Mutating a minibinder against the LTD domain of ifp-1

The target is the LTD domain of the Caenorhabditis elegans intermediate filament protein ifp-1: NFQRFTRWYKGRVKISDVTADFVQLVNRSSKKSADVGGFKLIHEFGNKSVYVDLPVGLILAPKDSLKIYARGATHERGAVIAEIDFFDTTIHTNTSIRNTNNEVKSWFVYTS

The starting binder has 86 residues: DEALLRILREMRDDLKAWKERSPSPSIDTMIQVIGDRIKFLERRANGGPSTYYPDEDDAEDAEPVSPEELVAESLEQYDAIKKQQQ

The predicted pose of the binder on its target:
Amino acid sequence: NFQRFTRWYKGRVKISDVTADFVQLVNRSSKKSADVGGFKLIHEFGNKSVYVDLPVGLILAPKDSLKIYARGATHERGAVIAEIDFFDTTIHTNTSIRNTNNEVKSWFVYTS
Amino acid sequence: DEALLRILREMRDDLKAWKERSPSPSIDTMIQVIGDRIKFLERRANGGPSTYYPDEDDAEDAEPVSPEELVAESLEQYDAIKKQQQ
């Protein structure tokens, strides 16, 4: 068994993985920080959507990563937590991150 | 390239009409991504870059993708959205 997915990104911030426990963002740049404060994560599966607003002041250093945890997952203190017990990775699932102007910066989609 | 652009434009037009009937985050995202891919192909047709790099500031870190692969991926996601919305 393997999961098929596609992904897309425009800029420094990329959704690098979507698991039941977390969505992972990575700053792809080796040189520049990425300010992700106020960005919006949308996890859409079936007829449902879960939205997560990233806190103001959240900055990813070059090559650094951030996990946005499901509520049911074990996580670090102060983590950004989504209001869902577990992210869905078992069906066609569309996860995207958008900047404060609603511009899509990355997209991660499970296709089966 | 003209055939690829026609395919992408048809998908975008259909998604825009679908959005008016039943808006969703997935449809809006798809419109934005396809729109970006249309712009890429238009630039390529006018003598621009022959590979797709989604971020100009960090282009050397970007994964190159052929126009045919971009369109094939777009078709796959378009079909999935239509099935999901039925």

The binder's second and third helices lie across the target's strands, where hydrophobic W107 and V109 are flanked by polar and charged R4, E44, H92, N94 and R98. A long binder loop reaches toward target Y9, S29 and K32. Every structure and binding effect here is computed, so each is a presumably sensible estimate rather than a measurement. Mutations always refer to the binder, and each design is built on and compared with the baseline, the best design so far.

1. D58E+D61E+A80W gives stronger predicted binding and becomes the baseline. On helix 3, A80 simply rests against target H92, whereas tryptophan keeps that contact and adds a hydrogen bond. In the loop, position 58 leaves target S29, and both new glutamates only graze target R28. The large ring is the likeliest contributor, though it is not tested alone.

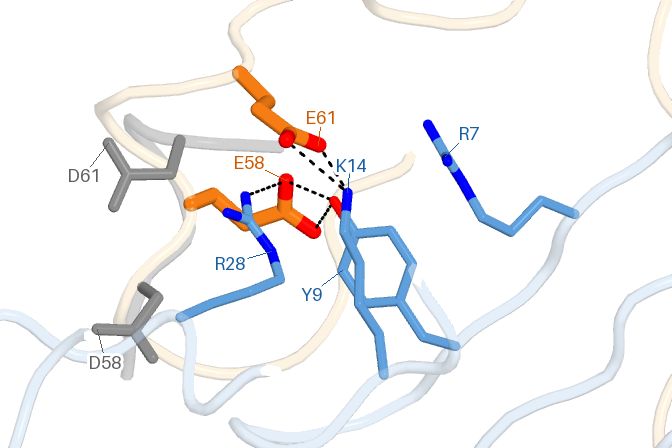
D58E+D61E near target R7, Y9, K14 and R28, with the old binder overlaid on the new pose, old side chains gray, new ones orange and target residues blue. The close-ups each come from a single predicted structure, whose polar contacts are dashed; the description keeps to bonds found in a majority of the models.

2. With E10D+W18R+D57E, predicted binding is stronger, and all three are kept. Positions 10 and 18, on helix 1, make no lasting contact before or after, while loop position 57 loses a salt bridge to target R12. Elsewhere, binder D28 and Q77 gain hydrogen bonds to target N102 and H92, respectively. The mutated residues' own contacts do not explain the gain.

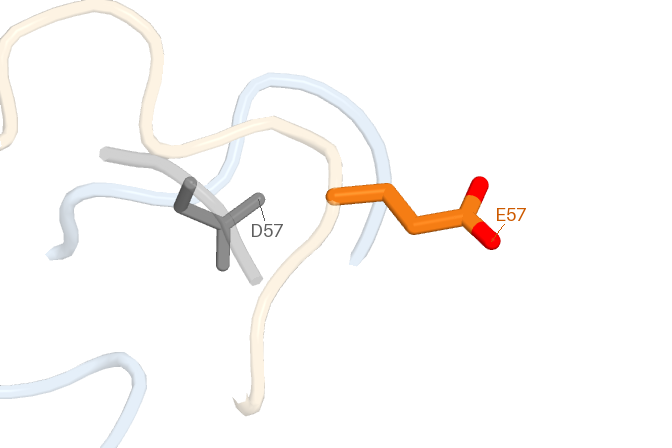
D57E, with the old binder overlaid on the new pose and no target residue near enough to draw.

3. L75R+Q77L weakens predicted binding, so the baseline stands. Both sit on helix 3, but only position 77 meets the target. Glutamine there hydrogen-bonds to target H92 and touches W107 and V109; leucine cannot form that bond and lies against target F5 and W107. The binder also shifts, moving helix 2 from target W8 toward Y9. Either the lost bond or the shift could be responsible.

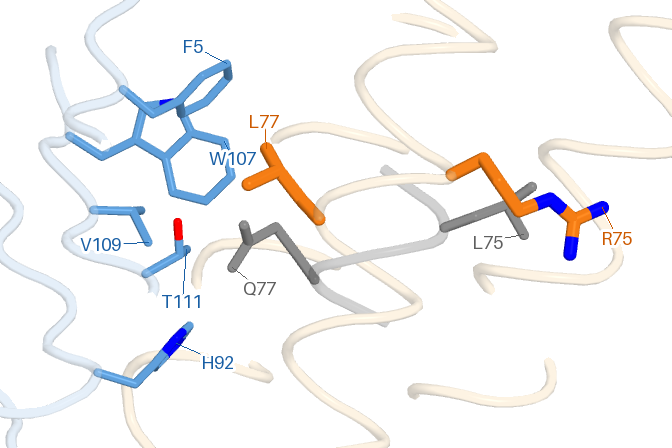
L75R+Q77L with target F5, H92, W107, V109 and T111.

4. M30F+E68K+L75R leaves predicted binding about the same and is not kept. On helix 2, phenylalanine meets target W107 as methionine does, and positions 68 and 75 stay clear of the target. Binder W80 gains contact with target T93, V109 and Y110, but binder D28 loses its links to target R98 and N102. These changes may cancel.

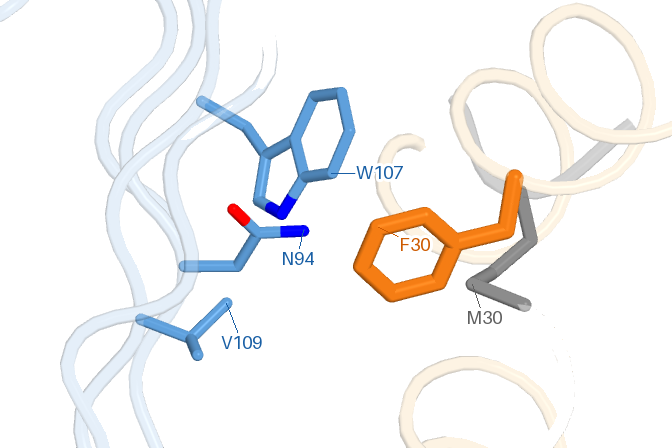
M30F with target N94, W107 and V109.

5. For M30F+E68K+Q77L, predicted binding is stronger, making this the baseline. Binder F30 and L77 both press against target W107, while K68 makes no lasting contact. Position 77 gives up its bond to target H92, and binder S26 gains one to target N94. Neither Q77L in design 3 nor M30F in design 4 comes with a gain, so the two hydrophobic side chains may work best as a pair around the target's tryptophan. Both earlier designs also carry L75R, however, which clouds the comparison.

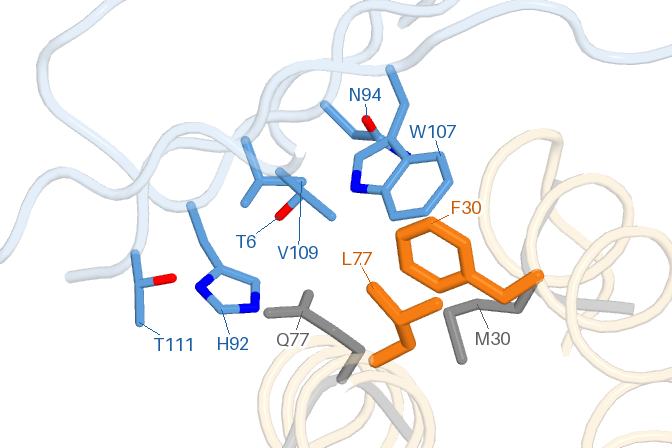
M30F+Q77L with target T6, H92, N94, W107, V109 and T111.

6. P25W+S26Q+E61N is predicted to bind more weakly and is dropped. On helix 2, W25 keeps proline's contacts and also reaches target Y51, but Q26 loses serine's side-chain hydrogen bonds to target E44 and N94. Loop position 61 lets go of target S29 and S30, and the binder changes position. The added bulk apparently fails to repay the lost polar contacts.

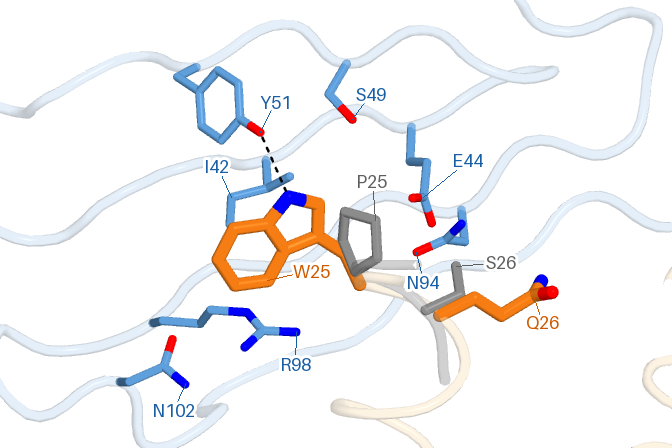
P25W+S26Q with target I42, E44, Y51, N94 and R98.

7. F30M+A45M+W80A makes predicted binding weaker, leaving the baseline in place. By now binder W80 spans target H92, T93, N94, V109 and T111 and hydrogen-bonds to the Y110 backbone. Alanine only brushes H92, and the binder shifts. Binder M30 still meets target W107, and position 45 stays out of contact, so losing the tryptophan is the most plausible cause.

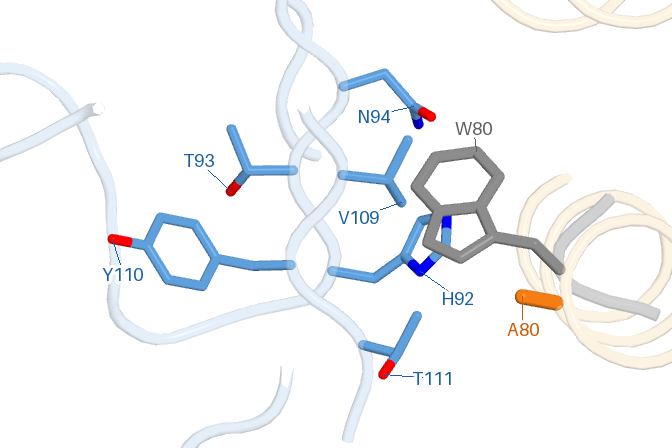
W80A with target H92, T93, N94, V109, Y110 and T111.

8. After Q32E+P54Y+E58D, predicted binding is essentially unchanged, and the baseline stays. On helix 2, E32 trades a hydrogen bond to the target's N102 backbone for a salt bridge to R98. In the loop, Y54 adds target W8 and G11 to proline's contact with Y9, and D58 pairs with target K32 as well as R12. Binder P25, K83 and Q84 lose contacts, perhaps offsetting these gains.

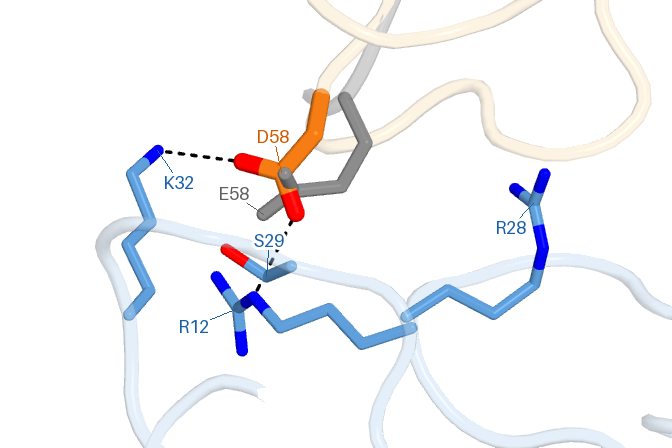
E58D with target R12, R28, S29 and K32.

9. V33I+W80H+K83T produces far weaker predicted binding and is discarded. On helix 2, I33 retains valine's contacts with target W8 and W107. Binder H80 hydrogen-bonds to target H92 and N94, but its smaller ring no longer reaches T93, Y110 or T111. Near the end of helix 3, T83 loses lysine's contact with target H92 and its bond to the S112 backbone. Shrinking both side chains probably loosens this end of the interface.

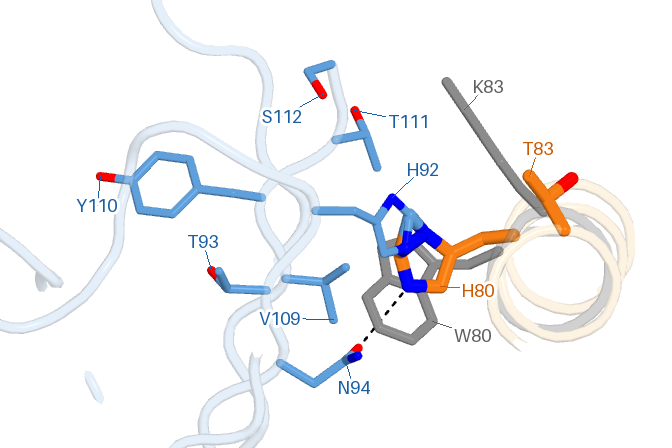
W80H+K83T with target H92, T93, N94 and V109 through S112.

10. With F30T+P54Q+K83T, predicted binding is weaker, and nothing is kept. Small, polar T30 loses phenylalanine's contact with target W107. Binder T83 still touches target H92 but lacks the bond to S112. Loop residue Q54 gains contact with target W8 and hydrogen bonds to Y9 and G11, which seem insufficient to make up for the losses on the helices.

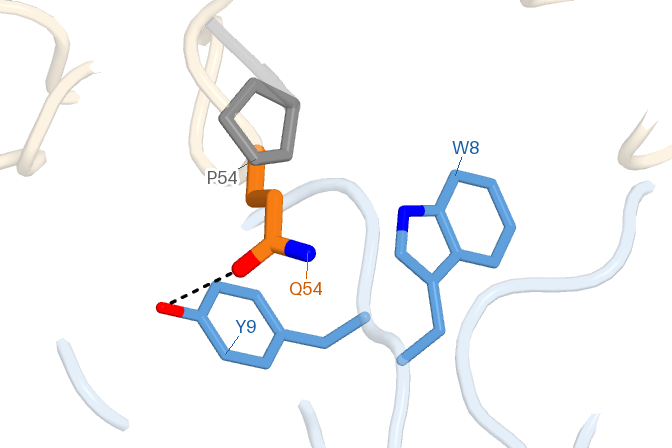
P54Q with target W8 and Y9.

11. F30M+E58F+K83R weakens predicted binding greatly, so the baseline holds. Binder F58 lies against target G11, R12 and S29 but cannot replace glutamate's salt bridge to R12. Binder R83 keeps lysine's charge yet loses target H92 and S112, suggesting that charge alone is not enough there. Binder M30 still touches target W107. Any of the three mutations could contribute.

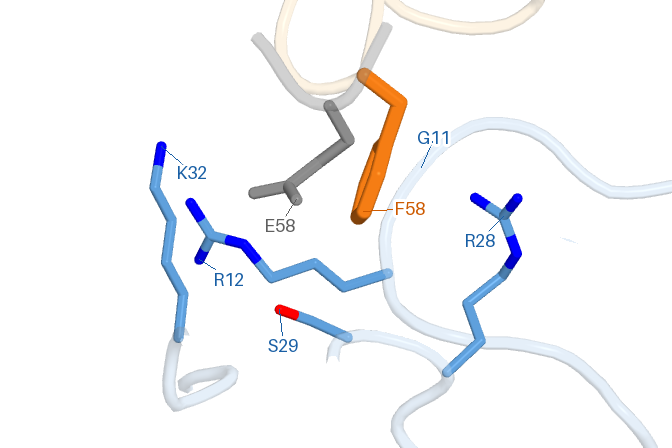
E58F with target G11, R12, R28, S29 and K32.

12. T29E+Q32W+E61N yields weaker predicted binding and is set aside. On helix 2, position 29 exchanges its hydrogen bond to target R98 for bonds to N94 and S96. Binder W32 stays against target E103 and V104 but loses glutamine's bonds to the N102 and V104 backbone. Binder N61 holds only target S30. Binder P25 and F30 also lose target I42 and W107, respectively, so the larger side chains may unseat helix 2.

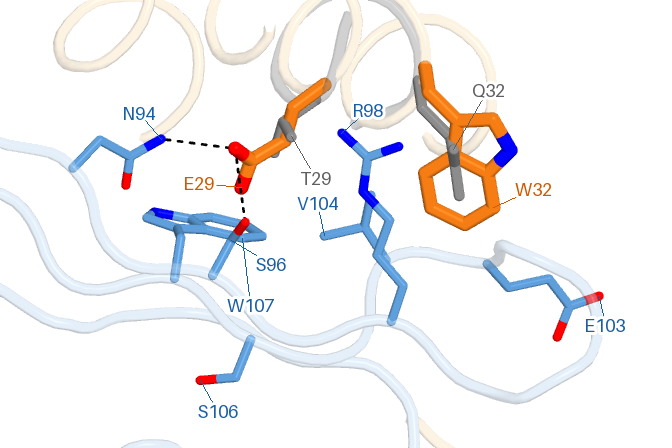
T29E+Q32W with target N94, S96, R98, E103, V104 and W107.

13. N46A+L75R strengthens predicted binding and becomes the baseline. Neither position 46 on helix 2 nor position 75 on helix 3 has lasting contact with the target, before or after, so contacts do not explain the result. Alanine favors helices and arginine suits exposed surfaces, but a benefit to the binder's fold is conjecture, and L75R also appears in designs 3 and 4, which bring no gain.

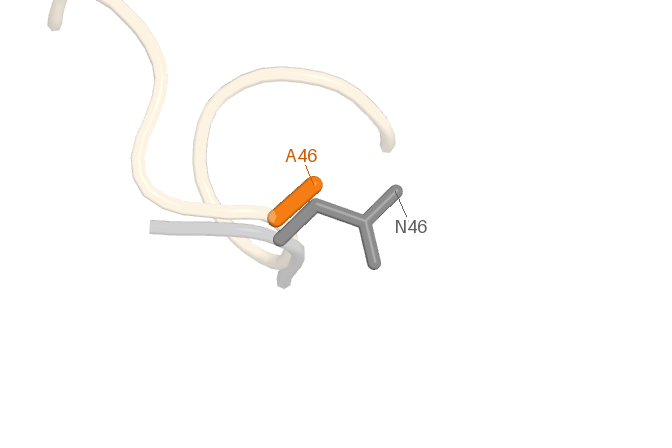
N46A, with no target residue near enough to draw.

14. For Q32E+L77N+K83E, predicted binding is weaker, and the baseline remains. Polar N77 scarcely reaches target W107, which leucine lies against. Binder E83 keeps target H92 but bonds to T111 instead of the S112 backbone. Binder E32 makes the same trade as in design 8, where the outcome is neutral, so suspicion falls more on positions 77 and 83.

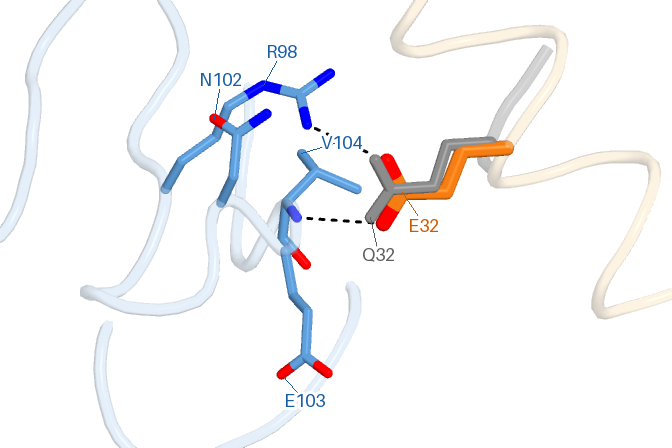
Q32E with target R98, N102, E103 and V104.

15. S26T+E58L+E60D leads to weaker predicted binding and is not kept. Binder T26 preserves serine's bonds to target E44 and N94. In the loop, L58 rests on target R12, which glutamate now only grazes, and position 60 stays out of contact. These local contacts offer no clear cause, although binder P25, V33 and E76 lose contacts with target R98, W107 and R4, respectively.

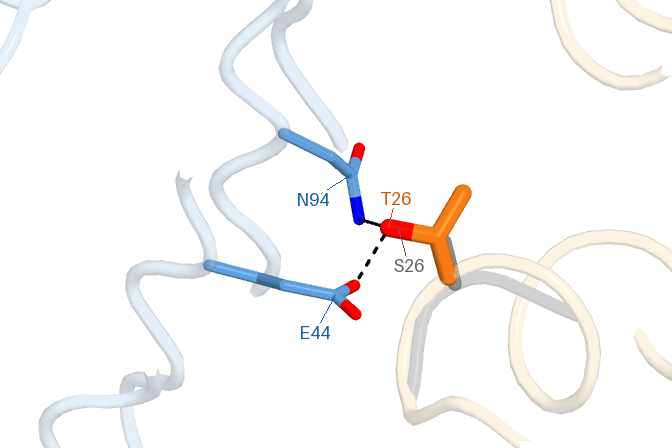
S26T with target E44 and N94.

The best overall is design 13, with far stronger predicted binding than the start. It carries E10D+W18R+M30F+N46A+D57E+D58E+D61E+E68K+L75R+Q77L+A80W, and its interface is modelled with confidence.

Its sequence is: DEALLRILRDMRDDLKARKERSPSPSIDTFIQVIGDRIKFLERRAAGGPSTYYPDEEEAEEAEPVSPKELVAESRELYDWIKKQQQ

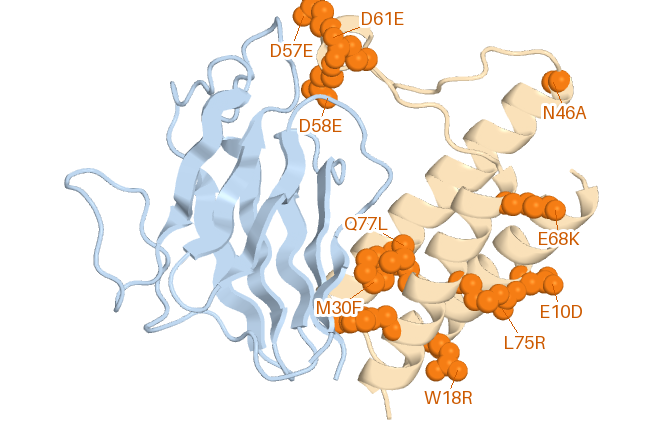
The final complex, with the target pale blue, the binder pale orange and side chains that differ from the start as orange spheres.

Against this target, the predictions favor an interface carried by helices 2 and 3, though each position's preference is inferred from grouped mutations. They favor hydrophobic binder residues F30, V33 and L77 together around target W107, and a large ring that can hydrogen-bond, W80, across target H92 to N94 and V109 to T111.

Around that core, they favor compact binder residues P25, S26 and T29 beside target E44, N94 and R98. Binder Q32 and K83 supply hydrogen bonds to the target's backbone, while acidic D36 and E76 pair with target K10 and R4.

The predictions argue against shrinking position 80, placing small polar residues at 30 or 77, adding bulk at 25, 26, 29 and 32, or replacing K83, since every design that replaces it is predicted to bind more weakly. Extra loop contacts bring no predicted advantage when the helices lose theirs.